Student: How does a minibinder grip a site made of an exposed strand edge, with backbone groups available for hydrogen bonding, beside a largely nonpolar helix? The target is an S8 family serine peptidase from Actinomycetes.

Target sequence: MSGDFAAHYNHPGVAMVASSGDEGFTVPNAPAVYGNVVAVGGTSLTRSGNPRGWAESAWQKATSGCSAWVAKPAWQADPNCPGRTVADVSAVADPKTGPAVYETTIEAGWAVIGGTSASSPFIAGVIALAGHHGQYPDASRLYTNAAQLNDTVGGSNVQGEDCGGDYLCTAVPGYDAPTGNGTPNGLAAF

Starting binder: SENRVILPLNDNGRPKRVTITRRGDRATLELEPSTVSPRTRRIFLIIARVLRSANVRYEYRVS

Here is the predicted structure of the unmutated complex.
């Protein structure tokens, strides 16, 4: 059986990008859970004294999780989820840290656009800017190019059910579910 | 077919999607269904900001 909804997202030459959600570590939902969709998680960004000037960690409400229903894509190799793991990539989503995206607008709320409703359009724009949209039948390109992303380490998105500190609910070095492979560092990964 | 990025979203319980179609230094941003809300305006502003960072011109299209 295939759902009309899943078939609707299977479009050659098109990059499908969806937010992972704002429910923390939990069962991932459509459309982000589908293997042909780039699932976008979320980070918190704060001022730091490091060379980048910013510290980045998992946003506590960004959704990540392990699907029981969607088969594990061949390009995901994470060890503790037998099915599709969400998310694949992330960008700033924490409304409390929104000053990093503040612009000239007086509407502080505009510049502080919270949730994966802010991180997912950012990633969609980056993919469009990079110009490789036809090379996204799924998220695999971001796994191949993961070294070109800013790897996010630190923070957890546990809101209820705990994963025991595992990469499914904790931002660890390399791939982790809350932040995926990391955040944009220019266009190189996209 | 055209190279596009599609972003499905939920606008206060109403499913919508944004399509970004890029051709060279120009892009078209399309909302389906076309009813604009404060949330969808903010989403468009985020996308537009990213496109402007590399001098890609954009237009909003209602269809």
């Amino acid at each position: 059986m295939s759902g009309d909804f899943a078939a609707h997202y299977n479009h050659p030459g098109v990059a499908m990008v969806a937010s992972s959600g704002d429910e923390g570590f939990t069962v991932p939902n459509a459309p982000a859970v589908y293997g042909n969709v780039v699932a976008v998680g979320g980070t918190s960004l704060t001022r730091s004294g490091n060379p980048r000037g910013w510290a980045e960690s998992a946003w506590q409400k960004a959704t990540s999780g392990c699907s029981a229903w969607v088969a594990k894509p061949a390009w995901q190799a994470d060890p503790n989820c037998p099915g599709r793991t969400v998310a694949d990539v992330s960008a700033v989503a924490d409304p409390k840290t929104g000053p990093a995206v503040y612009e000239t607008t007086i509407e502080a709320g505009w510049a502080v656009i919270g949730g994966t409703s802010a991180s997912s359009p950012f990633i969609a724009g980056v993919i469009a800017l990079a110009g490789h949209h036809g090379q996204y039948p799924d998220a695999s390109r971001l796994y191949t190019n993961a070294a070109q992303l800013n790897d996010t380490v630190g923070g957890s998105n546990v809101q209820g059910e705990d994963c025991g500190g595992d990469y499914l609910c904790t931002a660890v070095p390399g791939y982790d579910a809350p932040t995926g492979n990391g955040t944009p560092n220019g266009l190189a990964a996209f | 077919s055209e190279n596009r990025v599609i972003l499905p979203l939920n606008d206060n319980g109403r499913p919508k999607r944004v399509t970004i179609t890029r051709r060279g230094d120009r892009a078209t941003l399309e909302l389906e269904p076309s009813t604009v809300s404060p949330r969808t305006r903010r989403i468009f502003l985020i996308i537009a900001r990213v496109l402007r960072s590399a001098n890609v011109r954009y237009e909003y299209r209602v269809s």

Tutor: The starting binder pairs its first strand with target A15 and V17 and lays its helix against target P121 and F122. All structures and binding effects here come from computation, not measurement.

Student: Binder L45, in the helix, has no steady target contact. Is L45M a good or bad idea for binding?

Tutor: Neither, really. Predicted binding holds steady. Methionine finds no partner either, and the starting design stays.

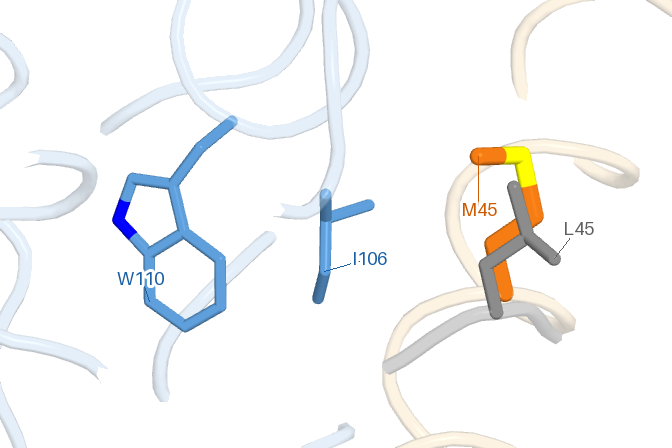
L45M near target I106 and W110, with the old side chain gray, the new one orange and target residues blue. In every panel, a dashed line is a polar contact in that particular model; the text follows the consensus of the predictions, so the two can differ.

Student: Characterise the outcome of V5I/T28D/I46A/V50A. Binder V5 touches target A15, A124 and I127, while T28 touches nothing. Binder helix residues I46 and V50 cover target P121, F122 and V126 between them.

Tutor: Greatly impaired predicted binding, with no reliable bound arrangement. The alanines probably strip away nonpolar packing, though neither is tested alone.

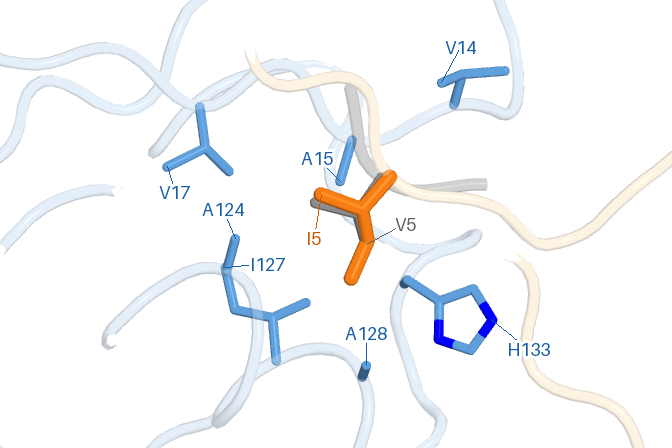
V5I among target A15, A124, I127 and A128.

Student: Binder P8, in the first strand, rests on target A18 and P31. Does P8L make the binder stickier?

Tutor: Yes, it is predicted to be stickier and becomes the running best. Leucine contacts target M16 and P31 and forms a backbone hydrogen bond with target V17. Proline lacks an amide hydrogen, so replacing it plausibly extends the strand pairing.

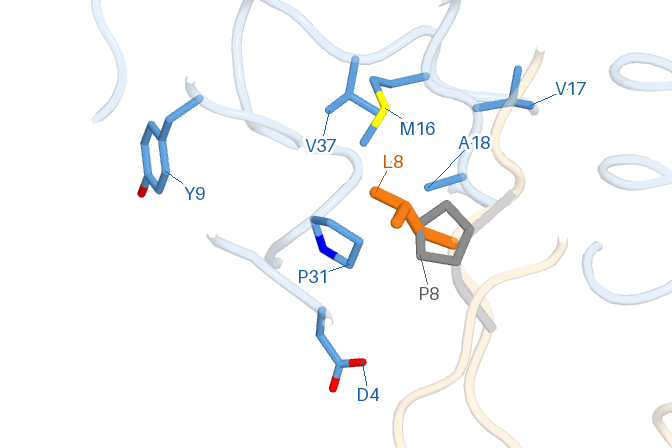
P8L beside target M16, V17 and P31.

Student: Would R42L/I46L/R49T/V50Y hold on more firmly? Along the binder helix, R42 touches target V112 and I113, R49 grazes target E103, and I46 and V50 share target F122.

Tutor: No, far less firmly in the model. Binder L46 loses target P121 and F122, and Y50 keeps only target F122. Reshaped side chains may seat the helix poorly.

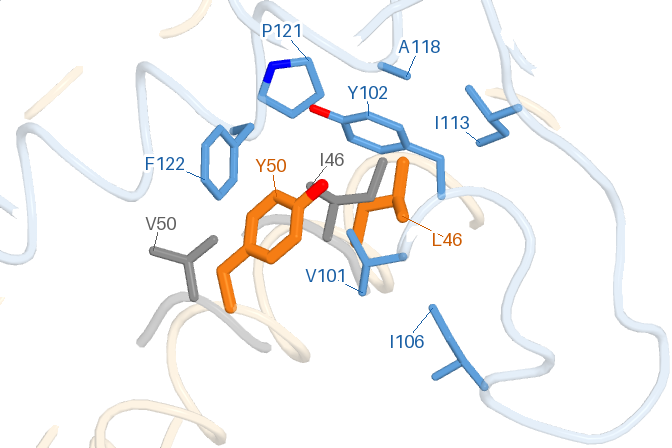
I46L/V50Y near target Y102, A118 and F122.

Student: Does L9F/R17T/R22K/R42M give better affinity than the running best? Binder L9 and R17 lack steady contacts, R22 bonds to the backbone of target A128 and L129, and R42 meets target V112 and I113.

Tutor: No, about equal predicted affinity, so it is not kept. Binder K22 loses those hydrogen bonds, while M42 adds target G109. The effects may be small or may cancel.

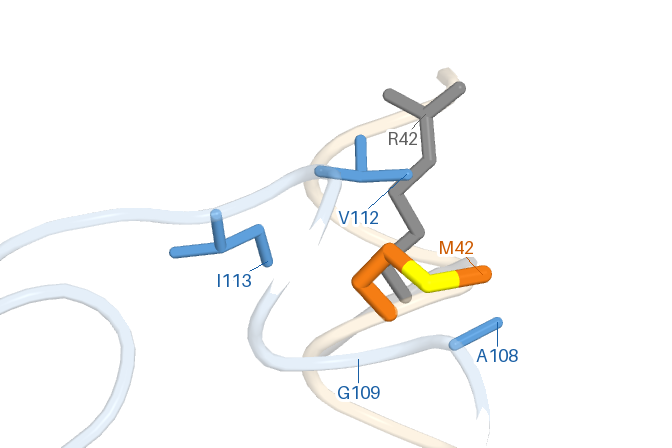
R42M beside target G109, V112 and I113.

Student: N3T/R39L/R52A/A54G: good idea or bad? Binder N3 touches target H133, R39 brushes target I113, R52 has no partner, and A54 touches target L129.

Tutor: Good idea. Predicted affinity rises, making this the running best. Binder T3 hydrogen-bonds to target G131's backbone, and binder E2 gains a backbone bond to target H133. These may outweigh lost packing on target L129 and H133, but no substitution earns individual credit.

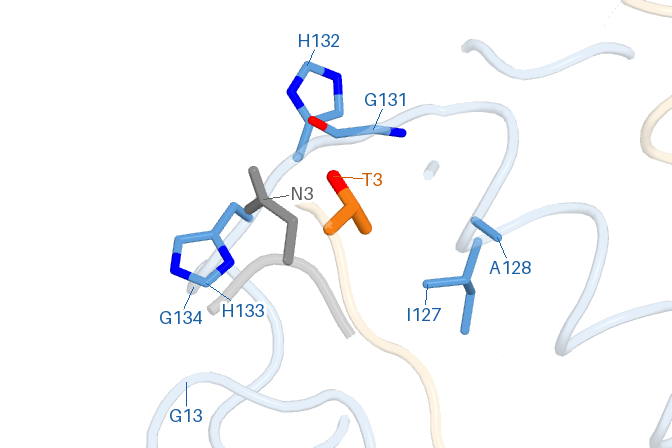
N3T near target G131 and H133.

Student: Characterise T3L/I6Q/L7M/R41I. Binder T3 bonds to target G131, I6 covers target V14 and M16, L7 meets target V17, S120 and P121, and R41 has no partner.

Tutor: Severely impaired binding is predicted, without a dependable pose. Losing threonine's hydroxyl and putting polar glutamine on a greasy patch could both contribute.

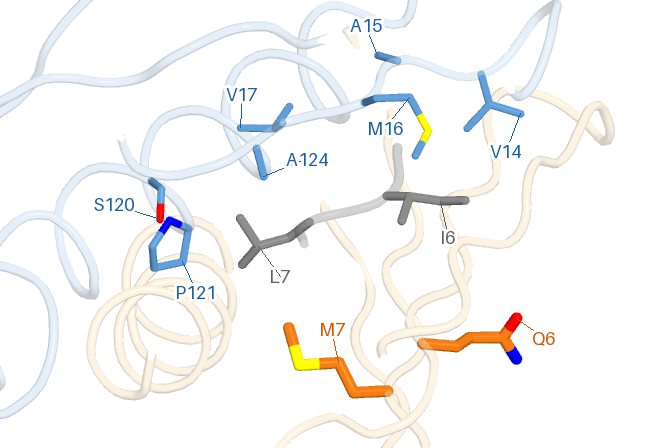
I6Q/L7M overlaid on the earlier pose, near target V14, M16 and P121.

Student: Is T3V/L7F/R49K/L51I stickier? Besides binder T3 and L7, it changes R49, now bonded to target T105's backbone and touching I106, and binder L51, which skims target G125, A128 and L129.

Tutor: No, much less sticky by prediction, and no convincing complex emerges. Phenylalanine may crowd the space leucine fills, though the other substitutions could matter.

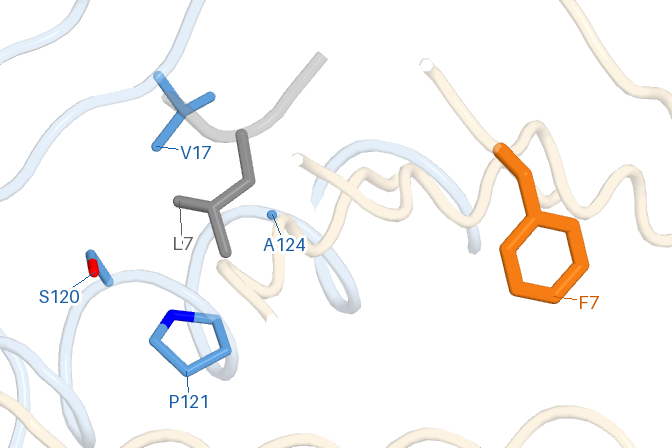
L7F overlaid on the earlier pose, near target V17, S120 and P121.

Student: Would R22K/R42Q/I43R/L51I grip more firmly? Binder R22 and L51 lie by target A128 and L129, R42 touches target A111 and I113, and I43 sits on target P121.

Tutor: No, the expected grip is far weaker, with no trustworthy placement. R22K also appears in a neutral candidate, so a likelier suspect is I43R, which brings charge to a nonpolar contact.

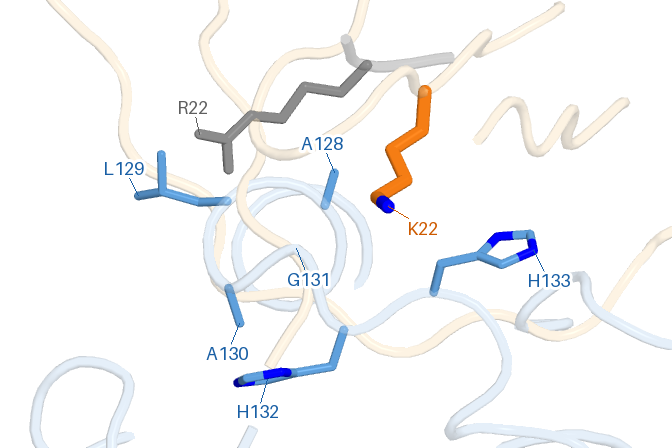
R22K overlaid on the earlier pose, near target A128 and L129.

Student: Binder L51 only just reaches the target helix. Does L51Y alone give better affinity?

Tutor: No, much poorer predicted affinity. Tyrosine reaches target L129, but binder T3 loses its bond to target G131, and binder R49 leaves target I106. The bulky ring probably shifts the binder, so one added contact costs others.

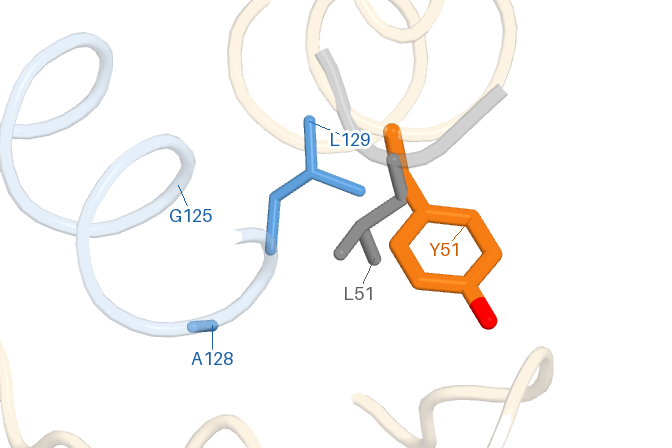
L51Y beside target G125, A128 and L129.

Student: Binder R49 engages target T105 and I106. Is R49Q a good idea or a bad one?

Tutor: Neither. Computed binding holds steady, and arginine stays. Glutamine merely grazes target T105, suggesting that arginine's contacts add little.

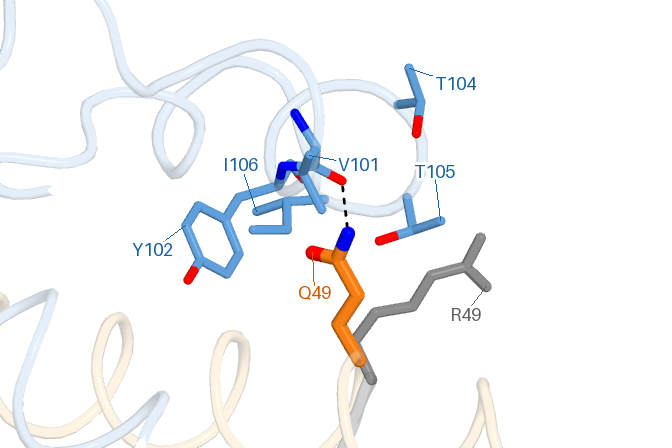
R49Q near target T105 and I106.

Student: Characterise V5I alone. Binder V5 nestles among target A15, A124, I127 and A128.

Tutor: Essentially unchanged predicted binding, so valine stays. Isoleucine keeps the same partners, which points to the other substitutions in V5I/T28D/I46A/V50A as the trouble.

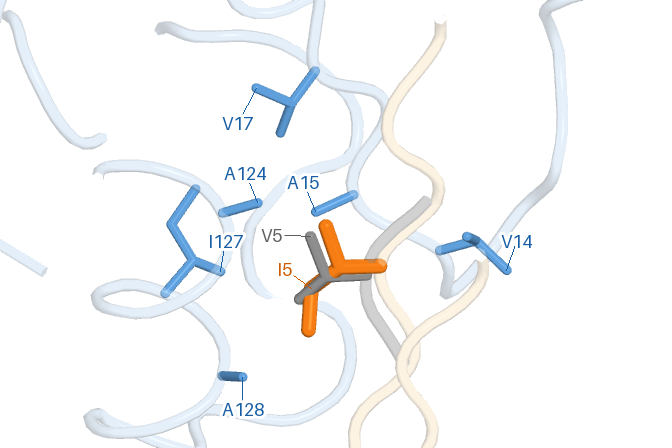
V5I against target A15, A124, I127 and A128.

Student: Binder R22, in the second strand, bonds to the backbone of target A128 and L129. Is R22H stickier?

Tutor: No, less sticky in the model. Histidine keeps only the bond to target A128, and binder T3 loses its bond to target G131. Lysine loses both of arginine's bonds in a neutral candidate, so histidine's shape may matter more than the missing bond.

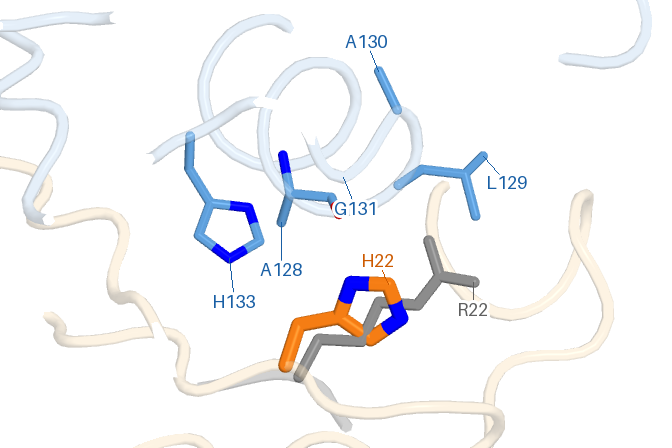
R22H near target A128, L129 and G131.

Student: Would I6V/R22L/I46D/V50L hold more firmly? Binder I6 touches target H11, V14 and M16, R22 has those backbone bonds, and I46 and V50 flank target F122.

Tutor: No, far less firmly, by prediction. Strand pairing survives, but binder D46 has no steady contact and L22 cannot make arginine's bonds. Charge facing a nonpolar patch is a plausible cause, though not isolated.

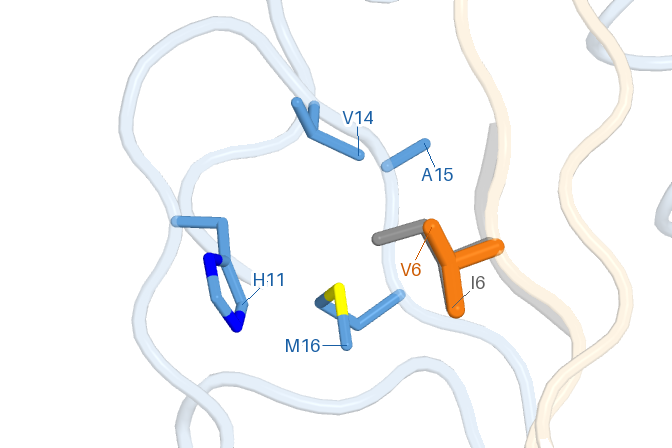
I6V beside target H11, V14 and M16.

Student: Does L7G/R17E/I20V/I46F improve affinity? Binder L7 and I46 share target P121, R17 now bonds to target H11, and I20 touches target A124 and A128.

Tutor: No, predicted affinity is far poorer, and the pose is unresolved. Glycine removes packing and may loosen the strand, while phenylalanine may crowd the helix.

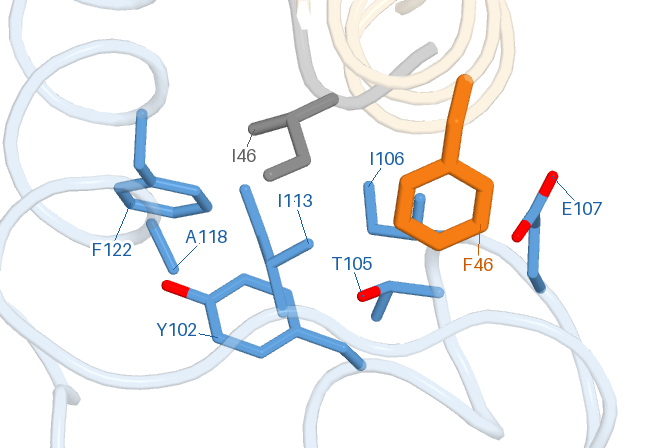
I46F overlaid on the earlier pose, near target I113, A118 and F122.

Student: R17T alone replaces the binder's link to target H11. Good idea or bad?

Tutor: Neither, as modelled binding stays about level, and the running best stands. Threonine makes no lasting contact, so that hydrogen bond seems dispensable.

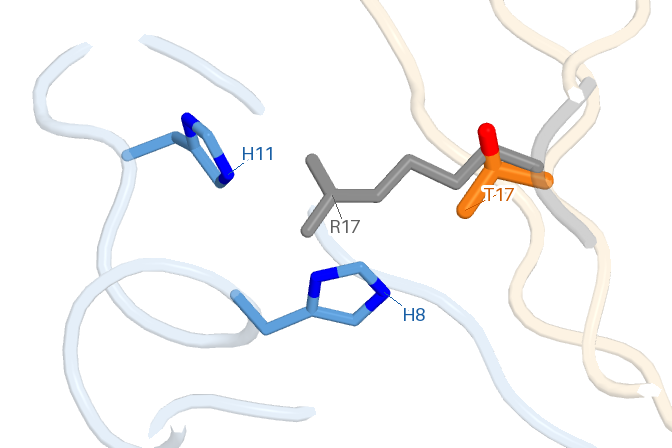
R17T near target H8 and H11.

Student: Characterise E2N/L7F/R42K/V56D. Binder E2 bonds to target H133, L7 meets target V17 and P121, R42 touches target I113, and loop residue V56 rests on target L129.

Tutor: Greatly impaired predicted binding, with no credible docking. L7F again accompanies a large loss, but aspartate beside target L129 could also be responsible.

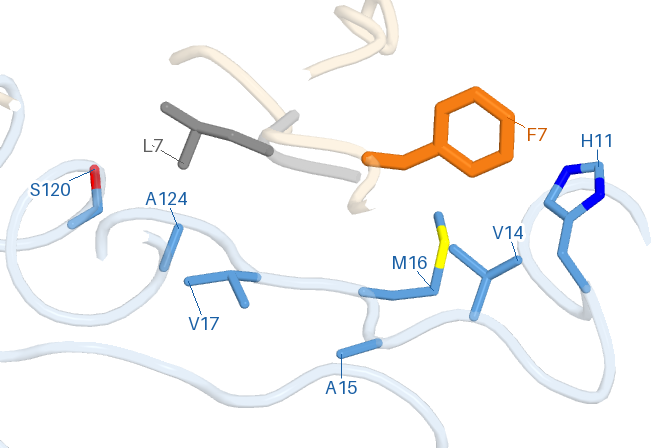
L7F with target V17, S120 and A124.

Student: Which design comes out best overall?

Tutor: The one carrying P8L and N3T/R39L/R52A/A54G, predicted to bind better than the start, with a confidently modelled interface: SETRVILLLNDNGRPKRVTITRRGDRATLELEPSTVSPLTRRIFLIIARVLASGNVRYEYRVS

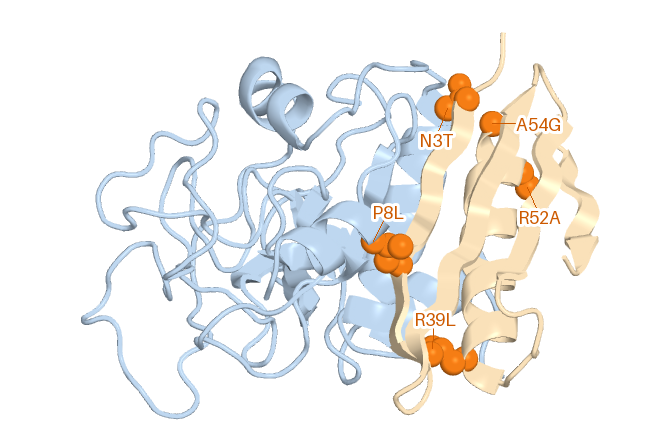
The final complex, with the target pale blue, the binder pale orange and side chains that differ from the start as orange spheres.

Student: So what does this target want from a binder?

Tutor: The predictions favor a strand paired with target A15 and V17 through binder positions 4, 6 and 8, with leucine over proline at 8. They favor aliphatic side chains along it: valine or isoleucine at 5, isoleucine at 6 and leucine at 7. Binder I43, I46, I47 and V50 cover the target helix around P121 and F122, though support for most of these choices comes from contacts or combined substitutions.

At the rim, binder T3 and R22 offer hydrogen bonds to the target backbone, while binder positions 17 and 49 tolerate smaller polar residues. The predictions argue against tyrosine at binder position 51 and histidine at 22 and, less directly, against aromatic rings at 7, 46 or 50, charge at 43, 46 or 56, and shrinking the central nonpolar side chains.